# Mutating a nanobody against glutaredoxin 2

The target was glutaredoxin 2 from an unclassified Nocardioides.

Target sequence: MPLIPPVHHSAGTPATGSQPAAAMRVTVVESEACHFCEDALAALSGFAQDHEFALDVVDIRSQTGQALVQRHRPSLTPLVLVDGEFFSQGRLPRRKFAKLLTARGLDG

Starting nanobody, numbered sequentially along its chain: QVQLQESGGGLVQAGGSLRLSCAASGSIDRNTLMGWYRQAPGKQRELVAVILAGYTRYADSVKGRFTISRDNAKNTVYLQMDSLRPEDTAVYYCNALVLTYPRSNYWGQGTQVTVSS

This is the structural model for those sequences.
């Protein structure tokens, strides 16, 4: 599913309307039986309903999940990335994430 | 790209149960936030339940009575509604919010649920 490579290019402007500034992409690498993952995804799904950012849920056992773990070396799941850069691991810091949405102008 | 078809609505007595189904055509994956919303006459549409990759969230008014679930093999989302009350009377809509870039939002046409006292 992920459209990861094309979304790094701003050249994909839709023909029918203005393309917003590059959408923020949140990636969550999750594992089974993970209380922090449940908490994070409940929060992020709620944020995603109210704010337009992309959310990619990646199984840690998948090829993509393993590559991200090798690159970022988290000590806890979930590993949360924003635009490919480390944001958090373990419990999702909700206030920090809400501030990020404001800083990105996504509070609309 | 995605079409959603609800079924399972109908007339039921208070205290009874119904199971709604939402069959999806097209590409629905684990990154799609699936949900049920409802709208009673003269009221705004409200969230009932959502599911993302197996993780669920419910409106307070339905917690403990309604259960959302997803059958990936059948590309179908269910809403099991137990202990129904007249206040649950509404048109129930299935929603699919594809949380990738670009983002896409799909709605079904709705199914009527009527709970008689």
């Amino acid at each position: 599913m992920p459209l990861i490579p094309p979304v790094h290019h701003s050249a994909g402007t839709p023909a029918t309307g203005s393309q917003p500034a590059a959408a923020m992409r949140v990636t969550v690498v999750e594992s089974e039986a993970c209380h922090f993952c449940e908490d994070a995804l409940a929060a992020l799904s709620g944020f995603a309903q109210d704010h337009e950012f992309a959310l990619d849920v990646v199984d840690i056992r998948s090829q993509t999940g393993q590559a991200l773990v090798q690159r970022h070396r988290p000590s806890l799941t979930p590993l949360v990335l924003v635009d490919g850069e480390f944001f958090s691991q373990g419990r999702l810091p909700r206030r920090k994430f809400a501030k990020l949405l404001t800083a990105r102008g996504l509070d609309g | 790209q995605v079409q959603l078809q609800e079924s399972g609505g109908g007339l039921v007595q208070a205290g009874g149960s119904l199971r709604l189904s939402c069959a999806a055509s097209g590409s629905i994956d684990r990154n799609t936030l699936m949900g049920w919303y409802r709208q009673a006459p003269g009221k705004q549409r409200e969230l009932v339940a959502v599911i993302l990759a197996g993780y669920t969230r419910y409106a307070d008014s339905v917690k403990g009575r309604f259960t959302i679930s997803r059958d990936n093999a059948k590309n179908t989302v269910y809403l099991q509604m137990d202990s129904l009350r007249p206040e649950d009377t509404a048109v129930y809509y299935c929603n699919a919010l594809v949380l990738t870039y670009p983002r896409s939002n799909y709605w079904g046409q709705g199914t009527q649920v009527t709970v008689s006292s």

All structures and binding changes described here were predicted by a computational model, not measured.

## N31S, G54S and Y55W

Together, N31S, G54S and Y55W were predicted to boost binding over the starting design, the initial reference. In CDR1, serine 31 kept the asparagine's hydrogen bonds to target D56 and the V57 backbone. In CDR2, serine 54 hydrogen-bonded to target E30, where glycine had made no steady contact. Tryptophan 55 gave up the tyrosine's bond to E30 and lay against target helix residues E38, L41 and A42.

The pose shifted, adding a salt bridge from binder R30 to target D59 and dropping contacts with target Q49. Dividing hydrogen bonding and packing between neighbouring residues may have helped, though no mutation was tested alone. This mutant became the reference.

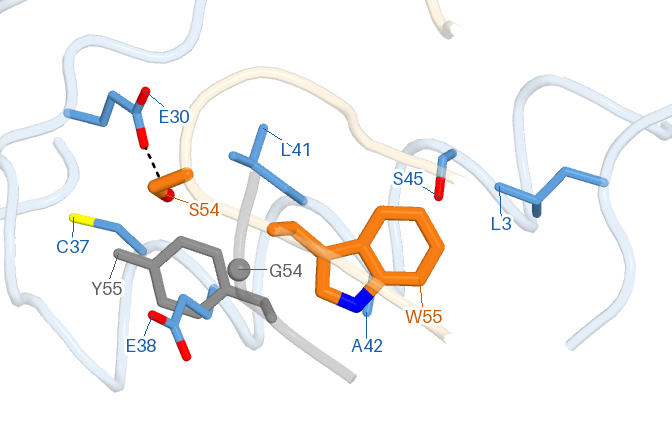
Y55W and G54S near target E30, E38, L41 and A42, with old side chains gray, new ones orange and target residues blue. Dashes in these pictures mark polar contacts in a single prediction; the discussion ignores those that don't recur across predictions.

## R57L and Y106L

The mutant with R57L and Y106L was far less likely to bind, by the model, and was dropped. Binder R57 in CDR2 had only grazed target M1, while Y106 in CDR3 and both new leucines had no steady partner. Binder R30 lost its packing against target V57, but that scarcely explained so large a decline.

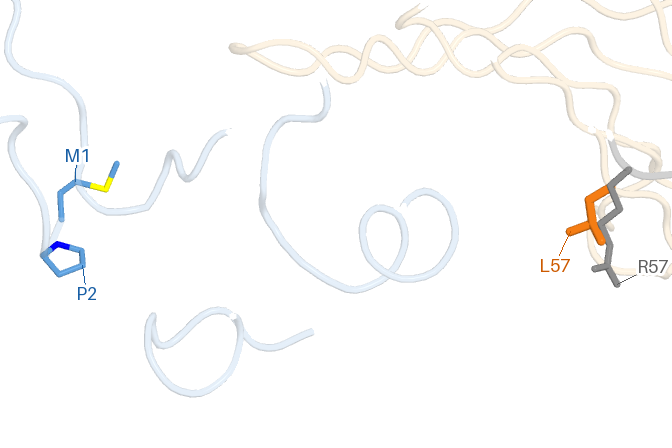
R57L beside target M1 and P2.

## S31T, S54T and L97I

S31T, S54T and L97I were expected to reduce affinity sharply. Threonine 31 touched target D56 and V57 without the serine's hydrogen bonds, and threonine 54 kept a bond to target E30 but lost the one from its backbone. Binder position 97 remained out of steady contact. The threonines' extra methyl groups may have crowded these polar sites, as the pose shifted and binder R30 left target D59. The reference stood.

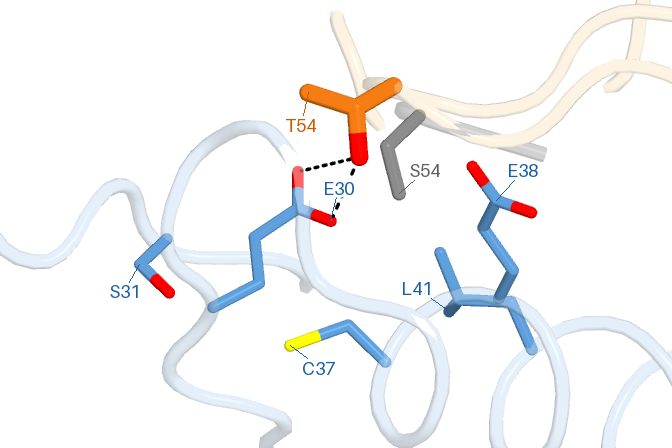
S54T with target E30, C37, E38 and L41.

## L99I, Y101L and R103G

In CDR3, L99I, Y101L and R103G were predicted to diminish binding severely. Binder L99 had paired backbone to backbone with target strand residue L55, Y101 had contacted target A23 and E52, and R103 had hydrogen-bonded to the target backbone at A48, H51 and F53. The model could not place the mutant reliably, and it was discarded. Glycine cannot replace arginine's side-chain donors, which was one plausible cause among the three changes.

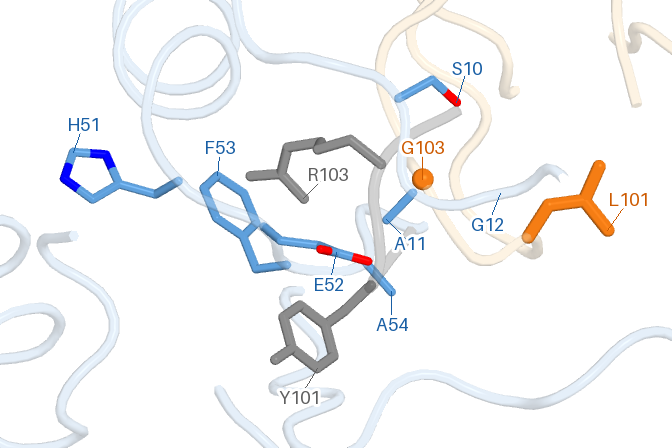
R103G and Y101L near target H51, E52, F53 and A54.

## S31I and T100N

With S31I and T100N, predicted affinity fell steeply. Isoleucine 31 rested against target V57 but lacked the serine's bonds to that residue's backbone and to D56. In CDR3, asparagine 100 reached the target V57 backbone, where threonine had merely brushed target A54. That new bond apparently could not offset the losses, which included packing by binder R30 and A53 as the pose moved. Neither mutation was kept.

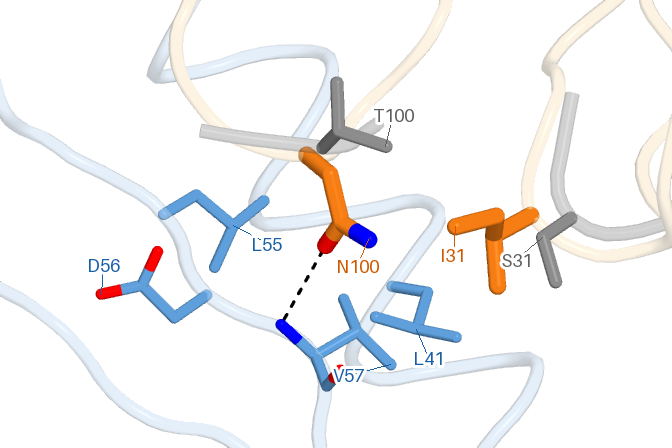
S31I and T100N near target L55, D56 and V57, with the old binder laid onto the new pose.

## S31Y and L52F

S31Y and L52F made the nanobody less likely to bind, by the model. Tyrosine 31 abandoned the serine's bonds, bonding instead to target E30 and touching L41 and V57. In CDR2, phenylalanine 52 pressed against target L41 and A42, where leucine had made only light contacts. The nanobody adopted a different pose, perhaps because the rings did not fit the old one. The reference was retained.

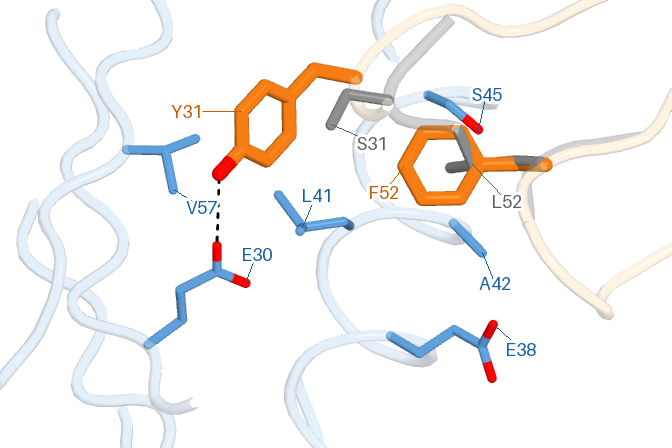
S31Y and L52F among target E30, L41, A42 and V57, with the old binder laid onto the new pose.

## A53L and R103T

A large loss of affinity was expected from A53L with R103T, and the pair was rejected. The small binder A53 in CDR2 had sat against target V57, where leucine may have been too bulky. Threonine 103 was probably too short to reach the target backbone as arginine had. No dependable pose emerged to test either idea.

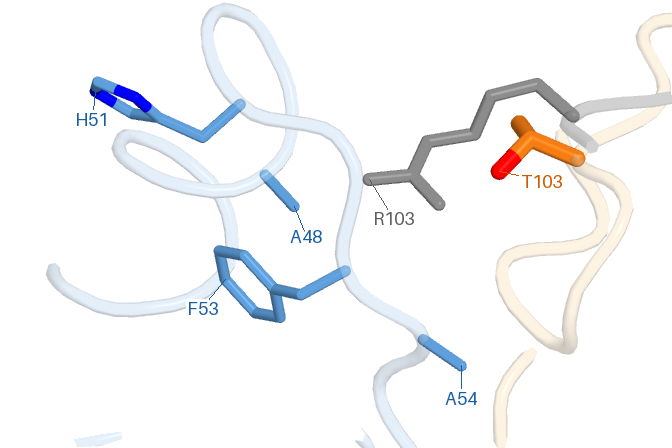
R103T near target A48, H51 and F53, with the mutant laid onto the reference pose.

## P102L and N105G

The CDR3 mutations P102L and N105G were predicted to diminish binding greatly. Leucine 102 replaced a faint contact at target S18 with packing against Q19, while glycine 105 skimmed target S10 instead of I4 and P5. The pose shifted and the salt bridge from binder R30 to target D59 disappeared. Both changes could have loosened the loop, and neither was carried forward.

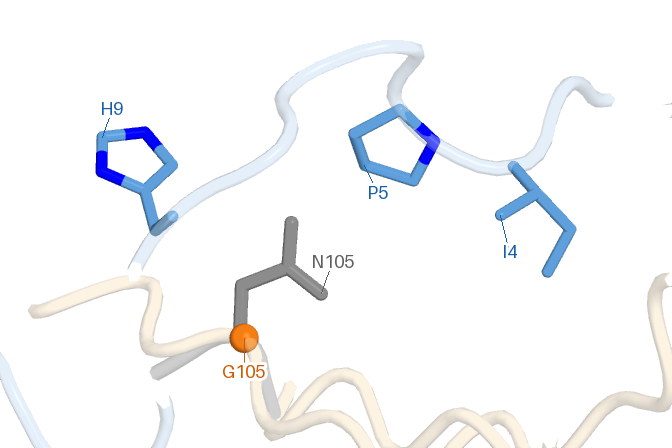
N105G beside target I4, P5 and H9.

## N95V and Y106D

By the model, N95V and Y106D left the nanobody much less likely to bind. Neither CDR3 position touched the target steadily, before or after. Yet the pose moved, breaking the bond from binder S31 to target D56 and that from the binder S54 backbone to target E30. This suggested an indirect effect, perhaps through loop shape. The reference was unchanged.

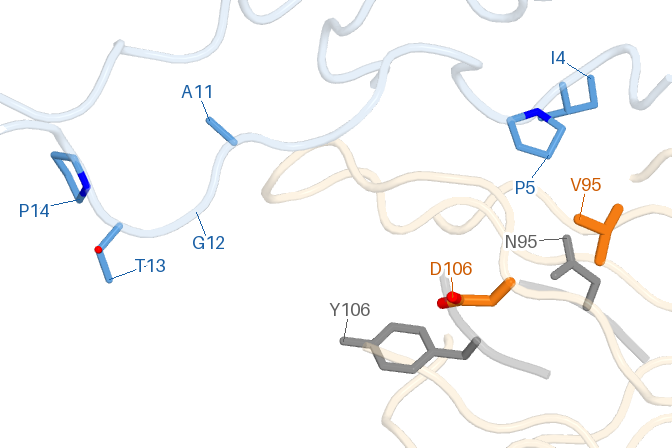
N95V and Y106D with target I4, P5 and A11 to P14.

## L52V and R103N

L52V combined with R103N was expected to reduce affinity drastically. Binder L52 had lightly touched target L41, S45, L55 and V57, and R103 had bonded to the target backbone around the end of the helix. Both replacements were shorter and may have fallen out of reach, even though asparagine can donate hydrogen bonds. The mutant had no reliable pose and was set aside.

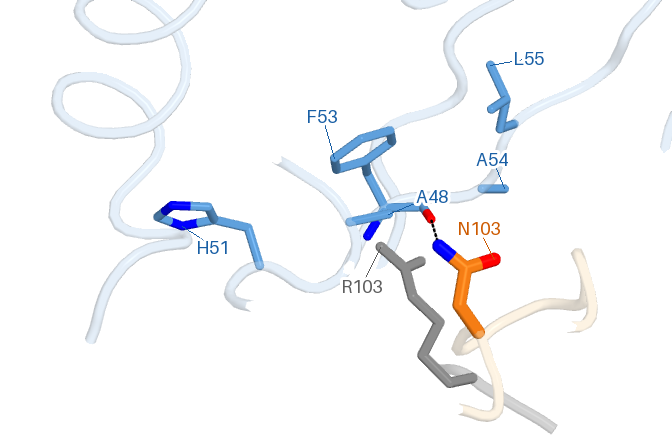
R103N near target A48, H51 and F53.

## L33I and W55Y

L33I and W55Y were expected to enhance affinity. In CDR1, isoleucine 33 met target helix residue S45, whereas leucine had lacked a steady partner. Tyrosine 55 still covered target L41 and A42, exchanging E38 for L3. Binder R30 lost its salt bridge to target D59 but bonded to the V57 backbone, and binder L52 gained packing against target L55.

Isoleucine's different branching may have suited the helix surface, although the two effects were not separated. This mutant became the reference.

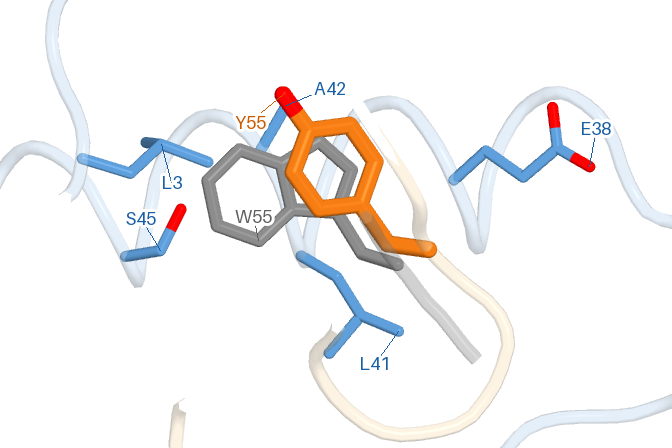
W55Y among target L3, E38, L41 and A42.

## L52G and R57S

In CDR2, L52G and R57S were predicted to weaken binding greatly. Binder L52 had nestled against target L41 and L55, and R57 had bonded to the target M1 backbone. Removing the leucine side chain probably left a gap over the hydrophobic patch between helix and strand. The model settled on no trustworthy pose, and the reference stayed.

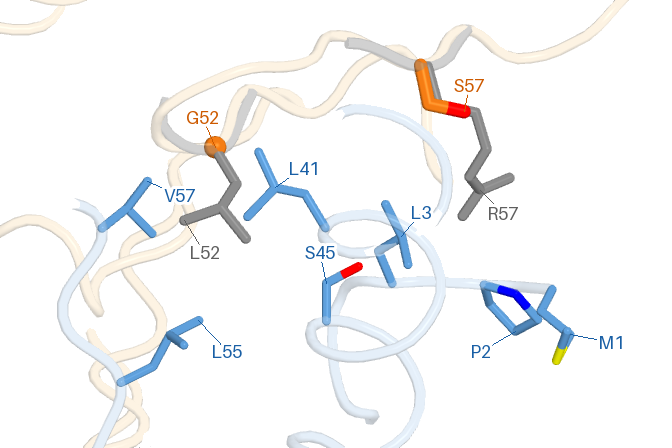
L52G and R57S near target M1, L41 and L55, with the mutant laid onto the reference pose.

## L52I and N95I

The model rated the L52I and N95I mutant far less likely to bind. Isoleucine 52 contacted target V57 in place of L41 and L55, and isoleucine 95 met target P5, where asparagine had grazed I4. Binder I33 lost target S45, and binder D29 came close to the similarly negative target D56. Poorer packing and charge repulsion may both have contributed. The mutant was dropped.

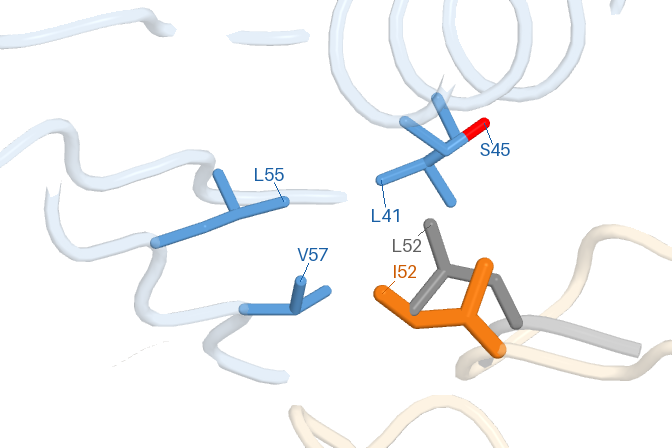
L52I with target L41, S45, L55 and V57.

## S31D, Y55F and R103N

Predicted binding was greatly diminished by S31D, Y55F and R103N. Aspartate 31 put a negative charge where serine had bonded to target D56, inviting repulsion. Phenylalanine 55 removed the hydroxyl from a ring lying against target L3, L41 and A42, and asparagine 103 replaced the arginine that had engaged target A48 and E52. Without a credible pose, the cause remained uncertain. None of the mutations was retained.

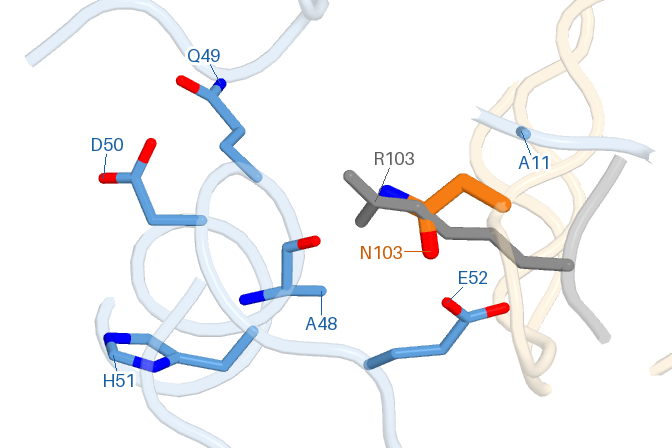
R103N beside target A48 to E52, with the mutant laid onto the reference pose.

## Y55W and P102G

Y55W and P102G made the nanobody more likely to bind, by the model. Tryptophan 55 left target L3 and spread along the helix over E38, L41, A42 and S45. Glycine 102, like proline, only skimmed the target near E52, but its flexibility may have let CDR3 settle. In the shifted pose, binder L52, L97 and L99 gained packing against target V57, A48 and A54, respectively, although binder S31 lost its bond to target D56.

This mutant became the reference. It differed from the first mutant only by L33I and P102G, so those two were jointly favorable in the predictions.

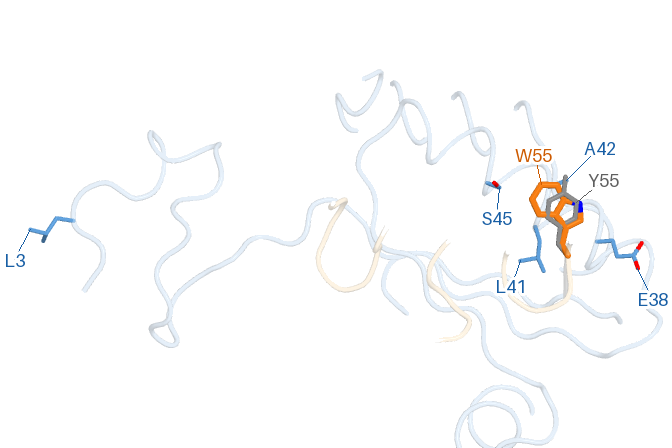
Y55W with target E38, L41, A42 and S45.

## R30Q and L99Y

R30Q and L99Y were expected to reduce affinity severely. In CDR1, binder R30 had formed a salt bridge with target E30, which neutral glutamine could not reproduce. Binder L99 had fitted among target A48, A54 and L55 while bonding to the L55 backbone, and tyrosine may have been too large there. No convincing pose was found, and the reference held.

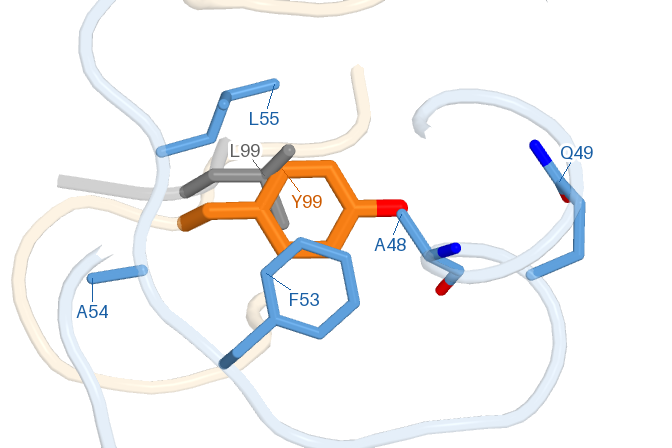
L99Y near target A48, A54 and L55, with the mutant laid onto the reference pose.

## S31N, S54G and W55Y

Restoring the starting residues through S31N, S54G and W55Y was predicted to diminish binding sharply. Asparagine 31 kept the serine's contacts, but glycine 54 lost the bond to target E30. Tyrosine 55 bonded to that glutamate instead and no longer covered target A42 or S45. The pose shifted, and binder R30 lost its salt bridge. The reversal was rejected, supporting the first three mutations as a group.

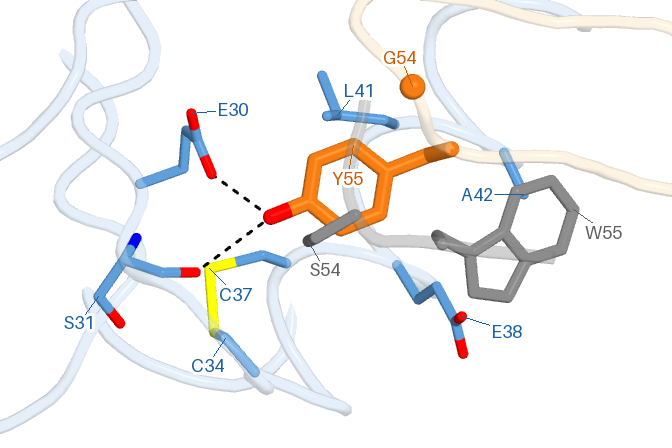
W55Y and S54G near target E30, C37, E38 and L41.

## T100S and S104G

Lower affinity was expected for T100S with S104G, both in CDR3. Serine 100 preserved the backbone bond to target R25, and binder position 104 had no steady contact in either form. As the pose moved, however, binder L99 lost target A54 and binder R103 lost its backbone bond to target E52. The original residues may have supported the loop's shape, and both were kept.

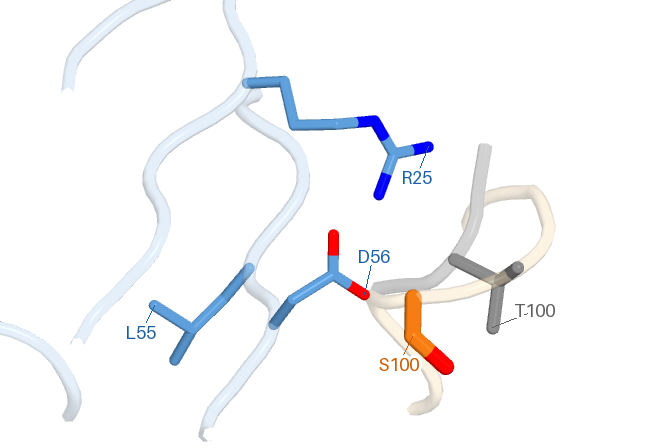
T100S beside target R25, L55 and D56.

## S31N and L97T

With S31N and L97T, the nanobody was far less likely to bind, by the model. Asparagine 31 again matched the serine's contacts with target D56 and V57, while threonine 97 in CDR3 lost the leucine's packing against target A48. That loss was a plausible cause, but a cost from asparagine could not be excluded. The reference remained.

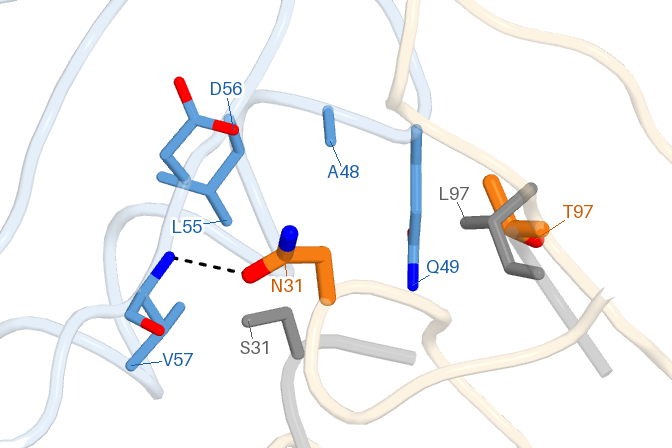
S31N and L97T with target A48, D56 and V57.

## The design carrying N31S, L33I, G54S, Y55W and P102G

The best design was the reference established by Y55W and P102G. It was predicted to bind far better than the starting nanobody, with a confidently modelled interface.

Final sequence: QVQLQESGGGLVQAGGSLRLSCAASGSIDRSTIMGWYRQAPGKQRELVAVILASWTRYADSVKGRFTISRDNAKNTVYLQMDSLRPEDTAVYYCNALVLTYGRSNYWGQGTQVTVSS

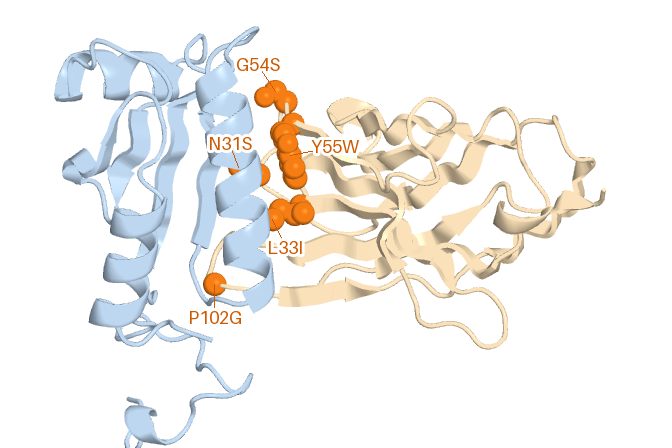
The final complex, with the target pale blue, the binder pale orange and side chains that differ from the start as orange spheres.

The predictions favored a binder that covered the target's helix and neighbouring strand with nonpolar side chains. A large aromatic residue at binder position 55 lay along the helix, joined by isoleucine at 33. Leucine at 52 and alanine at 53 covered the patch formed by target L41, L55 and V57. Leucines at 97 and 99 met target A48, with 99 also pairing with the strand's backbone.

Around this core, the model favored arginine at binder position 30 and serine at 54 for target E30, a small serine at 31 beside target D56 and V57, and a long arginine at 103 for the backbone at the helix end. Glycine at 102 suited this arrangement.

The predictions argued against bulky, branched or acidic residues at binder position 31, reshaping L52 or L99, and above all replacing R103, since every mutant lacking it had no reliable pose. Mutations with little direct target contact could also be costly. Because all mutations were made in combination, these preferences for single positions remained inferences.